Design review of a nanobody against a Kamptonema protein

The target was a putative coagulation factor 5/8 type-like protein from Kamptonema, or possibly one domain of it.

Target sequence: MSLDHDFLLLPEGKVNYTDYAKYFRRSCDLNSSRLIIDYDLISYLNDTLKWVPTLNPANPKDNLKEWQGYGLNLYGPTIINKQGAEVFHHVVWSWAQLFSKAPAKLQLTGSWMSDIDDEGVESEPYYEQLEFDRDMVVNNLITLATYADKTCSGDFFILHLGI

Starting nanobody, numbered sequentially: EVQLVESGGGLVQPGGSLRLSCAASGVTFRFSIMGWFRQAPGKGREFVATHGLGPYRRRTNYADSVKGRFTISRDNAGNSVYLQMNSLRAEDTAVYYCLFVRIPGPSGSSSDIYWGQGTQVTVSS

In silico complex, binder last:
């Protein structure tokens, strides 16, 4: 199992952004759309995700009612509301279109890393070779684009939790 | 609740070295990720390195910008993480934040994520 990023589509006006932890610890909001995406895929896209206007609550002191930054937190919560929705749509839609031309086994180069064995010994470092089901990646990115479309209307926002 | 204490920041000349330390409060978790992010003035928080001891994923990861210059390590108890920073450059100037992530079981619960208060690293002549 890999580490994951969660994306929840939530109605605007009914939910205080600062209460985001409640929504992840409660997996039972069946009226909410939820999508889980592999950490390594989000990391691969991250340079383009940094273009997306977002609210980035790095700790409880952040004011979540105002626009404050760009990009997704790789660890922790991020809010995409109507101010960032159009850019987010374009980014994930464009990646979906690009990846739709890839082979069915989507092979990507990941991060510089070492494996750690059971005795704590690290391997020689290397770039991780990633492999995904192309159709699943494309379908997930299209689903995120759909969330972005609903967010553009101002009726919804996207709550993202890294890891 | 986990509390993180960073130390080891300071002022150093280009080409110099610093060693950052981060200690988690006295709770031991079997599966956790510890690591470092940094934030330069006017920029977002940037990944630097992680050391992960998960049930399915045991690895160190580095940002390309620090590859070959920075080394992350973790003590035997797993409660402290270190960042050895060699060949420092002006662009490494930032507040460095310690990260601790408790990895829950496979039930789909969210991870518990903790950040330190930050330690300043300044690389300047």
């Amino acid at each position: 199992m890999s580490l994951d990023h969660d994306f929840l589509l939530l109605p605007e006006g009914k939910v205080n952004y600062t209460d985001y932890a409640k929504y992840f610890r409660r997996s039972c909001d069946l009226n909410s759309s939820r999508l889980i995406i592999d950490y390594d895929l989000i990391s691969y896209l991250n340079d383009t995700l940094k273009w997306v206007p977002t609210l980035n609550p790095a700790n409880p002191k952040d004011n979540l009612k105002e626009w404050q930054g760009y990009g997704l937190n790789l660890y922790g919560p991020t809010i995409i509301n109507k101010q960032g929705a159009e850019v987010f749509h374009h980014v994930v839609w464009s990646w979906a279109q690009l990846f739709s031309k890839a082979p069915a086994k989507l092979q990507l180069t990941g991060s510089w890393m070492s494996d750690i064995d059971d005795e704590g010994v690290e391997s020689e470092p290397y770039y991780e070779q990633l492999e995904f089901d192309r159709d699943m990646v494309v379908n997930n990115l299209i689903t995120l684009a759909t969330y972005a479309d609903k967010t553009c209307s101002g009726d919804f926002f996207i709550l993202h939790l890294g890891i | 609740e986990v509390q993180l204490v960073e130390s080891g920041g300071g002022l150093v000349q280009p080409g110099g070295s610093l060693r950052l330390s981060c200690a988690a409060s006295g709770v031991t978790f079997r599966f956790s990720i510890m690591g470092w992010f940094r934030q330069a003035p006017g920029k977002g928080r940037e990944f630097v390195a992680t050391h992960g001891l998960g049930p399915y994923r045991r690895r160190t990861n580095y940002a390309d910008s620090v590859k070959g210059r920075f080394t992350i390590s973790r003590d035997n108890a797993g409660n402290s993480v270190y960042l050895q920073m060699n060949s420092l450059r002006a662009e490494d100037t930032a507040v460095y934040y310690c990260l601790f992530v408790r990895i829950p079981g496979p039930s789909g619960s969210s991870s518990d994520i903790y950040w330190g208060q930050g330690t300043q690293v300044t690389v300047s002549s």

Every structure here was modeled, and every binding outcome is a prediction rather than a measurement.

Round 1 swapped the binder's G to T at position 54 in CDR2 and I to V at position 113 in CDR3. The variant behaved as an improved binder in the predictions and became the working design. Position 54 made no lasting contact either way, and V113 rested against target Y75 as the larger isoleucine had. The contacts did not explain the gain.

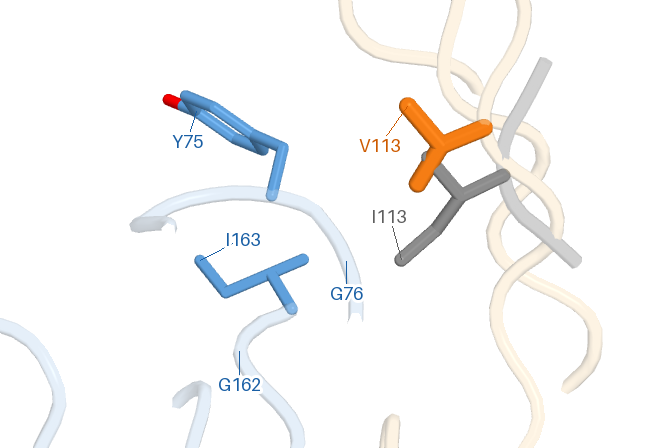
I to V at position 113, with the old side chain in gray, the new one in orange, and target Y75, G76, G162 and I163 in blue. Throughout, dashed lines are the polar contacts of just the one model drawn; the description keeps to bonds found in a majority of the models.

Round 2 swapped R to Q at position 59 in CDR2 and V to R at position 113 in CDR3. The pair weakened predicted binding and was dropped. The binder adopted a different pose. Its position 59 left target M113 and a salt bridge with E128 for target L3, D4 and R26, while R113 left target Y75 for M113, I116 and a salt bridge with D115. A long, charged side chain may have suited the aromatic Y75 less well than valine did.

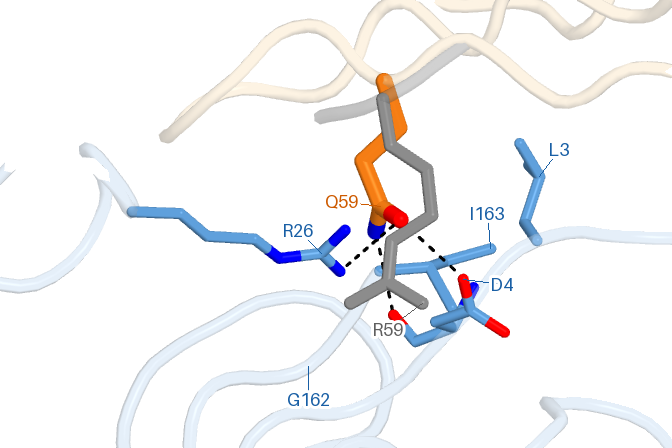
R to Q at position 59 near target L3, D4 and R26, with the old binder laid onto the new pose.

Round 3 combined H to M at position 51 in CDR2 with S to K at position 109 in CDR3. Against the working design, its predicted binding was judged far worse. Binder H51 had leaned on target I116, whereas S109 had no regular partner. The variant could not be placed reliably on the target, so the cause remained unclear.

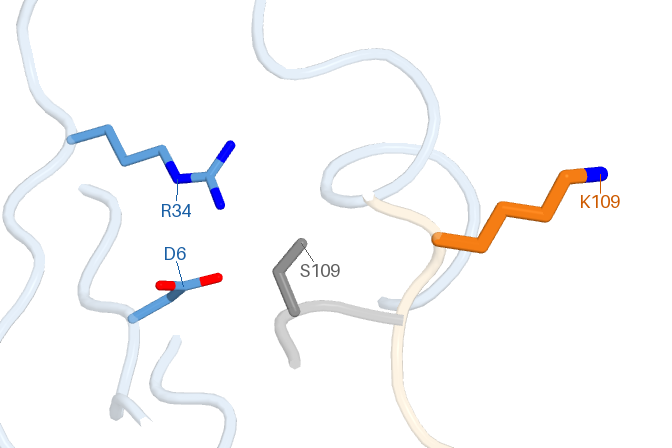
S to K at position 109 near target D6 and R34, with the variant laid onto the earlier pose.

Round 4 swapped R to Y at position 59 in CDR2 and S to A at position 111 in CDR3. The modeled variant behaved as a severely compromised binder. Y59 still touched target M113, but the salt bridge to target E128 passed to binder R57, which gave up target D40. Target I116 also lost its contact with binder L53 and a hydrogen bond from binder R58. Position 111 only grazed target I163 before and after. The bulky ring may have unsettled CDR2, although the alanine could also have contributed.

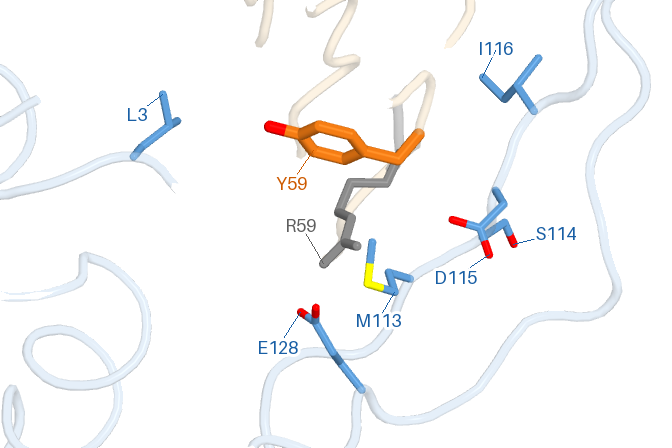
R to Y at position 59, shown with target L3, M113, I116 and E128.

Round 5 brought T to P at framework position 50, again with S to A at position 111. These swaps greatly weakened predicted binding. Both original residues had made only light contact, T50 with target Y75 and binder S111 with target I163, and the variant gave no dependable complex. Proline removes a backbone hydrogen-bond donor and may have distorted the strand leading into CDR2.

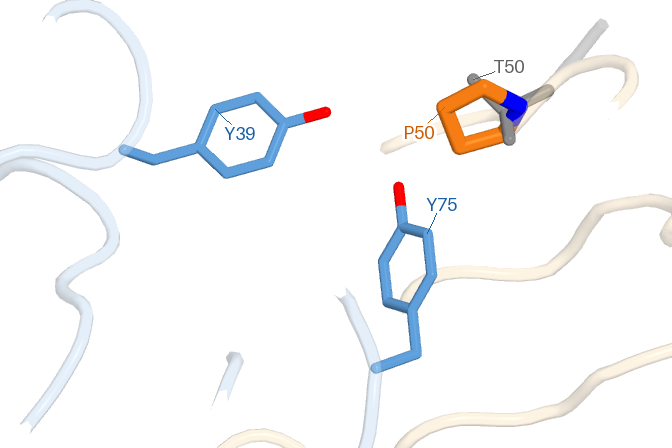
T to P at position 50, shown with target Y39 and Y75.

Round 6 made two CDR3 swaps, P to D at position 106 and S to E at position 109. Computed binding was judged about equivalent, and the working design was kept. Neither position held the target consistently before or after, which plausibly explained why two added negative charges mattered so little.

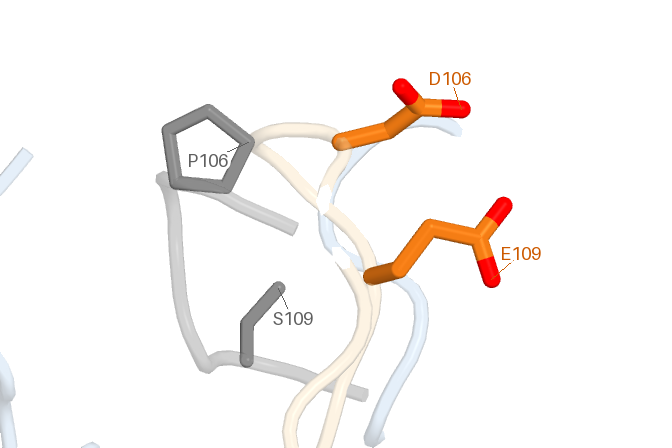
S to E at position 109 and P to D at position 106, with the old binder laid onto the new pose and no target residue close enough to draw.

Round 7 swapped H to V at position 51 in CDR2 and G to F at position 108 in CDR3. The variant was predicted to be a much poorer binder. The shorter V51 only brushed target I116, F108 found no stable partner, and binder D64 lost its hydrogen bond to target Y127. Together with round 3, this suggested that histidine's shape suited position 51, though neither round changed it alone.

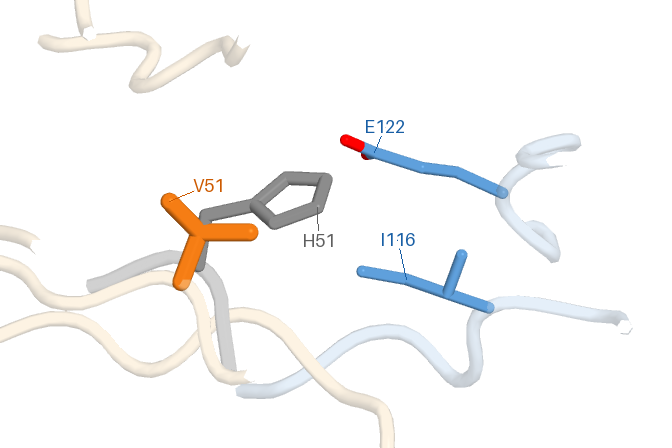
H to V at position 51, shown with target I116 and E122.

Round 8 swapped L to W at position 99 and S to Y at position 111, both in CDR3. The pair sharply weakened modeled binding. Binder L99 had sat against target Y75, and binder S111 had just reached target I163. No trustworthy pose emerged, so crowding by the two large rings was only a possible explanation.

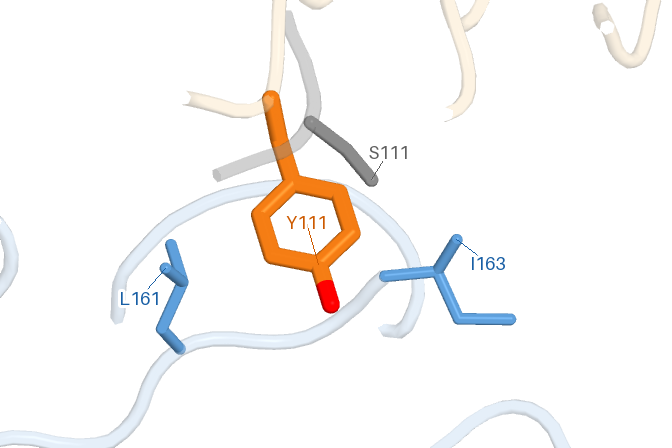
S to Y at position 111 near target L161 and I163, with the variant laid onto the earlier pose.

Round 9 paired R to Q at position 59 with P to N at position 106. Predicted binding was judged about level with the working design, and neither swap was kept. Q59 stayed against target M113 without the E128 salt bridge, binder R57 picked up target Y39, and position 106 remained unengaged. The bridge therefore seemed dispensable, which pointed toward R113 as the likelier problem in round 2.

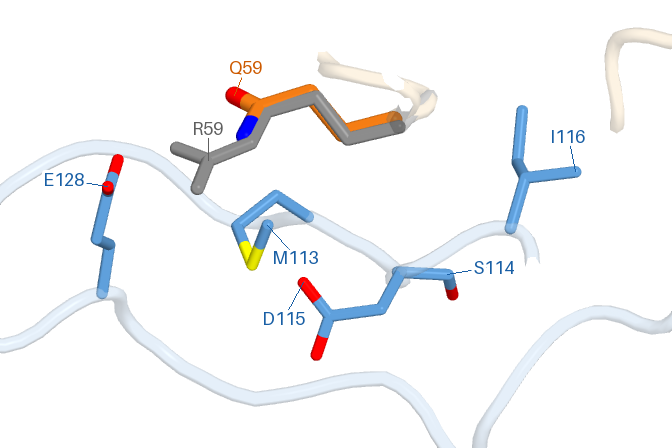
R to Q at position 59, shown with target M113, D115, I116 and E128.

Round 10 swapped L to I at position 99 and S to G at position 107, both in CDR3. The modeled variant behaved much like the working design and was not adopted. I99 preserved the contact with target Y75, and position 107 had no settled contact in either form. Position 99 appeared to accept another aliphatic side chain of the same size.

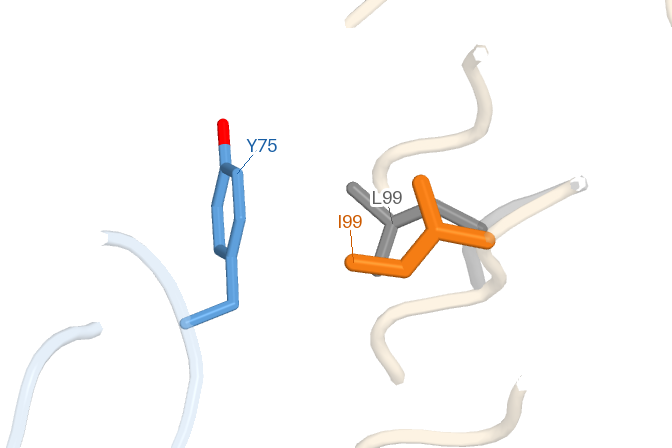
L to I at position 99, shown with target Y75.

Round 11 made two CDR2 swaps, L to K at position 53 and Y to L at position 56. They weakened predicted binding. L56 kept the tyrosine's contact with target M1 and added S2, but K53 no longer lay against target I116, and binder R58 lost a hydrogen bond to that residue's backbone. The same two losses had appeared in round 4, suggesting that nonpolar cover over I116 helped hold the loop in place.

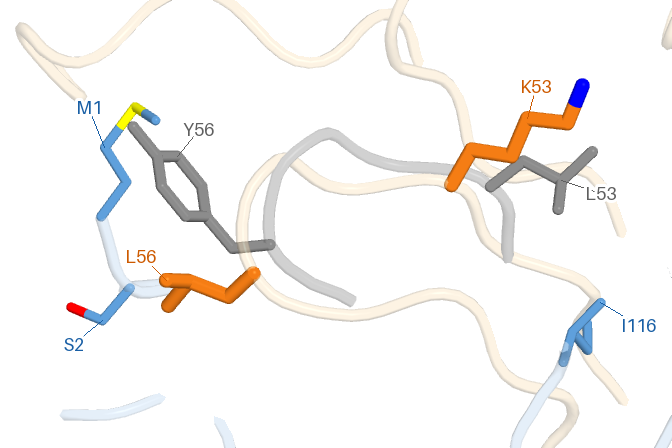
Y to L at position 56 and L to K at position 53, shown with target M1, S2 and I116.

Round 12 combined R to I at position 58 in CDR2 with V to S at position 101 in CDR3. Its computed binding was judged far worse than that of the working design. Binder R58 had hydrogen-bonded to the backbone of target I116 and D117, and V101 had rested on target Y75. Isoleucine's side chain cannot donate hydrogen bonds, and serine offers a ring little nonpolar surface. Either could have mattered, but the variant's placement was too uncertain to tell.

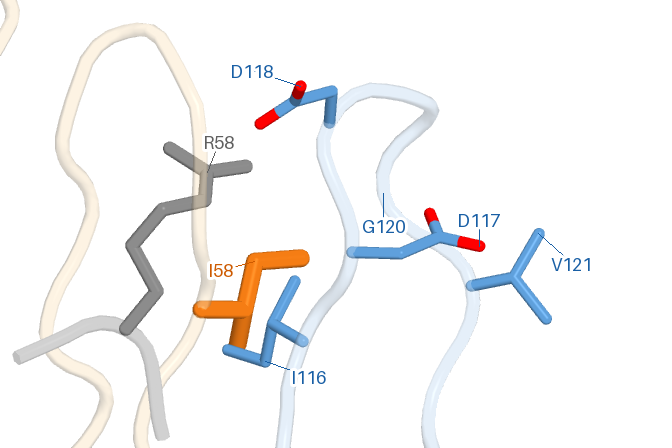
R to I at position 58 near target I116, D117 and D118, with the variant laid onto the earlier pose.

Round 13 swapped P to E at position 104 and S to I at position 109, both in CDR3. The variant behaved as a better binder in the predictions and became the working design. The pose shifted, and where serine had been unengaged, I109 nestled against target C28, R34 and L161 while its backbone hydrogen-bonded to target D6. Binder P106 gained a backbone hydrogen bond with target D4, and S107 a hydrogen bond to D6. Isoleucine plausibly anchored the loop through nonpolar packing, for which the earlier lysine and glutamate were less suited. Position 104 still had no regular partner, but removing its proline may have helped the loop move.

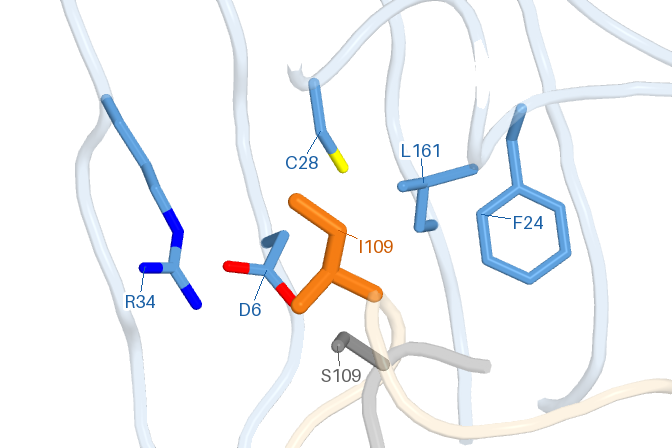
S to I at position 109, shown with target D6, F24, C28, R34 and L161.

Round 14 swapped S to P at position 107 and S to N at position 111, both in CDR3. The pair reduced predicted binding and was set aside. Binder S107 had touched target D4 and hydrogen-bonded to D6 and R34. Proline, lacking the hydroxyl, met target M1 instead, and binder P106 lost its backbone bond to D4. N111 made fuller contact with target I163. The lost hydrogen bonds seemed a likely cost, since glycine had been tolerated at 107 before those bonds formed.

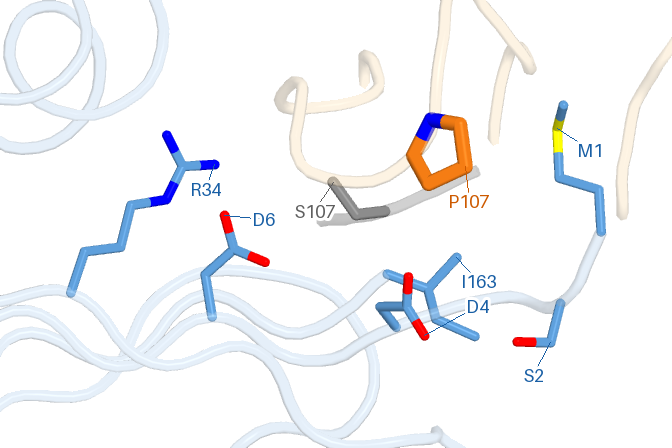
S to P at position 107, shown with target M1, D4, D6 and R34.

Round 15 paired Y to D at position 56 in CDR2 with S to N at position 111. Against the working design, its modeled binding was judged worse. Binder Y56 had spanned target M1 and L3, whereas D56 touched M1 and hydrogen-bonded to its backbone but lost L3. N111 again lay against target I163. Losing the ring may have hurt, but so may the asparagine shared with round 14.

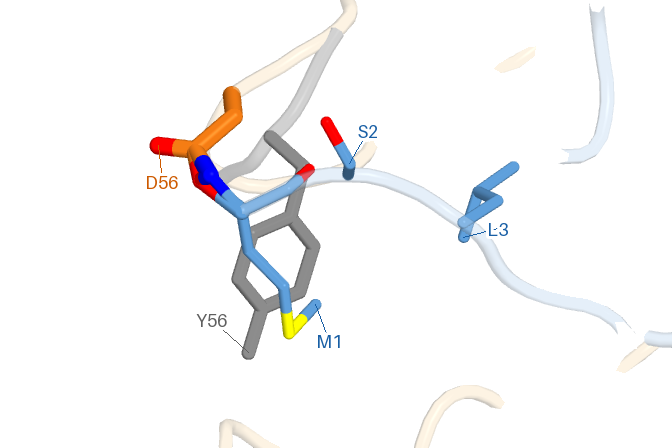
Y to D at position 56, shown with target M1, S2 and L3.

The best design came from round 13 and was predicted to bind far better than the start, with a confidently modeled interface. It carried G to T at position 54, P to E at position 104, S to I at position 109 and I to V at position 113.

Final sequence: EVQLVESGGGLVQPGGSLRLSCAASGVTFRFSIMGWFRQAPGKGREFVATHGLTPYRRRTNYADSVKGRFTISRDNAGNSVYLQMNSLRAEDTAVYYCLFVRIEGPSGISSDVYWGQGTQVTVSS

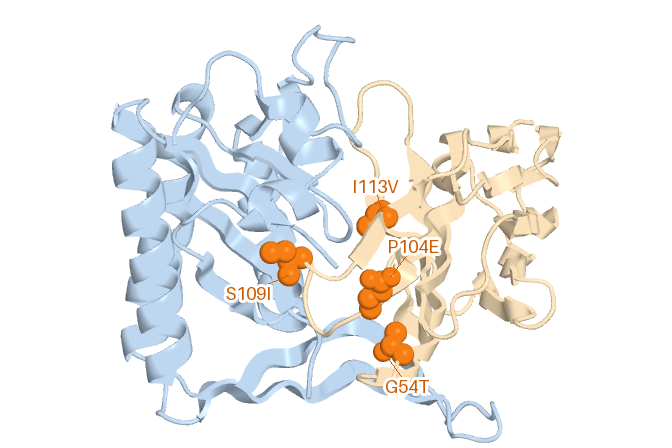
The whole final complex, with the target in pale blue, the binder in pale orange and the side chains that differ from the start as orange spheres.

The predictions favored a binder that held three areas of the target. Along target residues 111 to 117, binder R58, T60 and Y62 paired backbone to backbone, H51 and L53 covered target I116, and the R58 side chain added hydrogen bonds. Nearby, binder N61 bonded to target S111, D64 and K67 to target Y127, and the aromatic Y56 lay on target M1 and L3. Position 59 accepted arginine or glutamine against target M113. Around target Y75, the models favored modest aliphatic side chains at binder positions 99, 101 and 113, alongside I33, F37 and T50. In the third area, they favored a branched nonpolar residue at 109 against target C28, R34 and L161, a small hydroxyl at 107 for target D6 and R34, and a loop backbone able to pair with target D4. Binder D112 added a salt bridge to target R25.

The predictions disfavored variants with proline at binder position 50 or 107, positive charge at 53 or 113, a large ring at 59 or 99, or any tested replacement of binder H51, Y56, R58, V101 or S111. Every swap came with a partner, so each of these preferences remains an inference.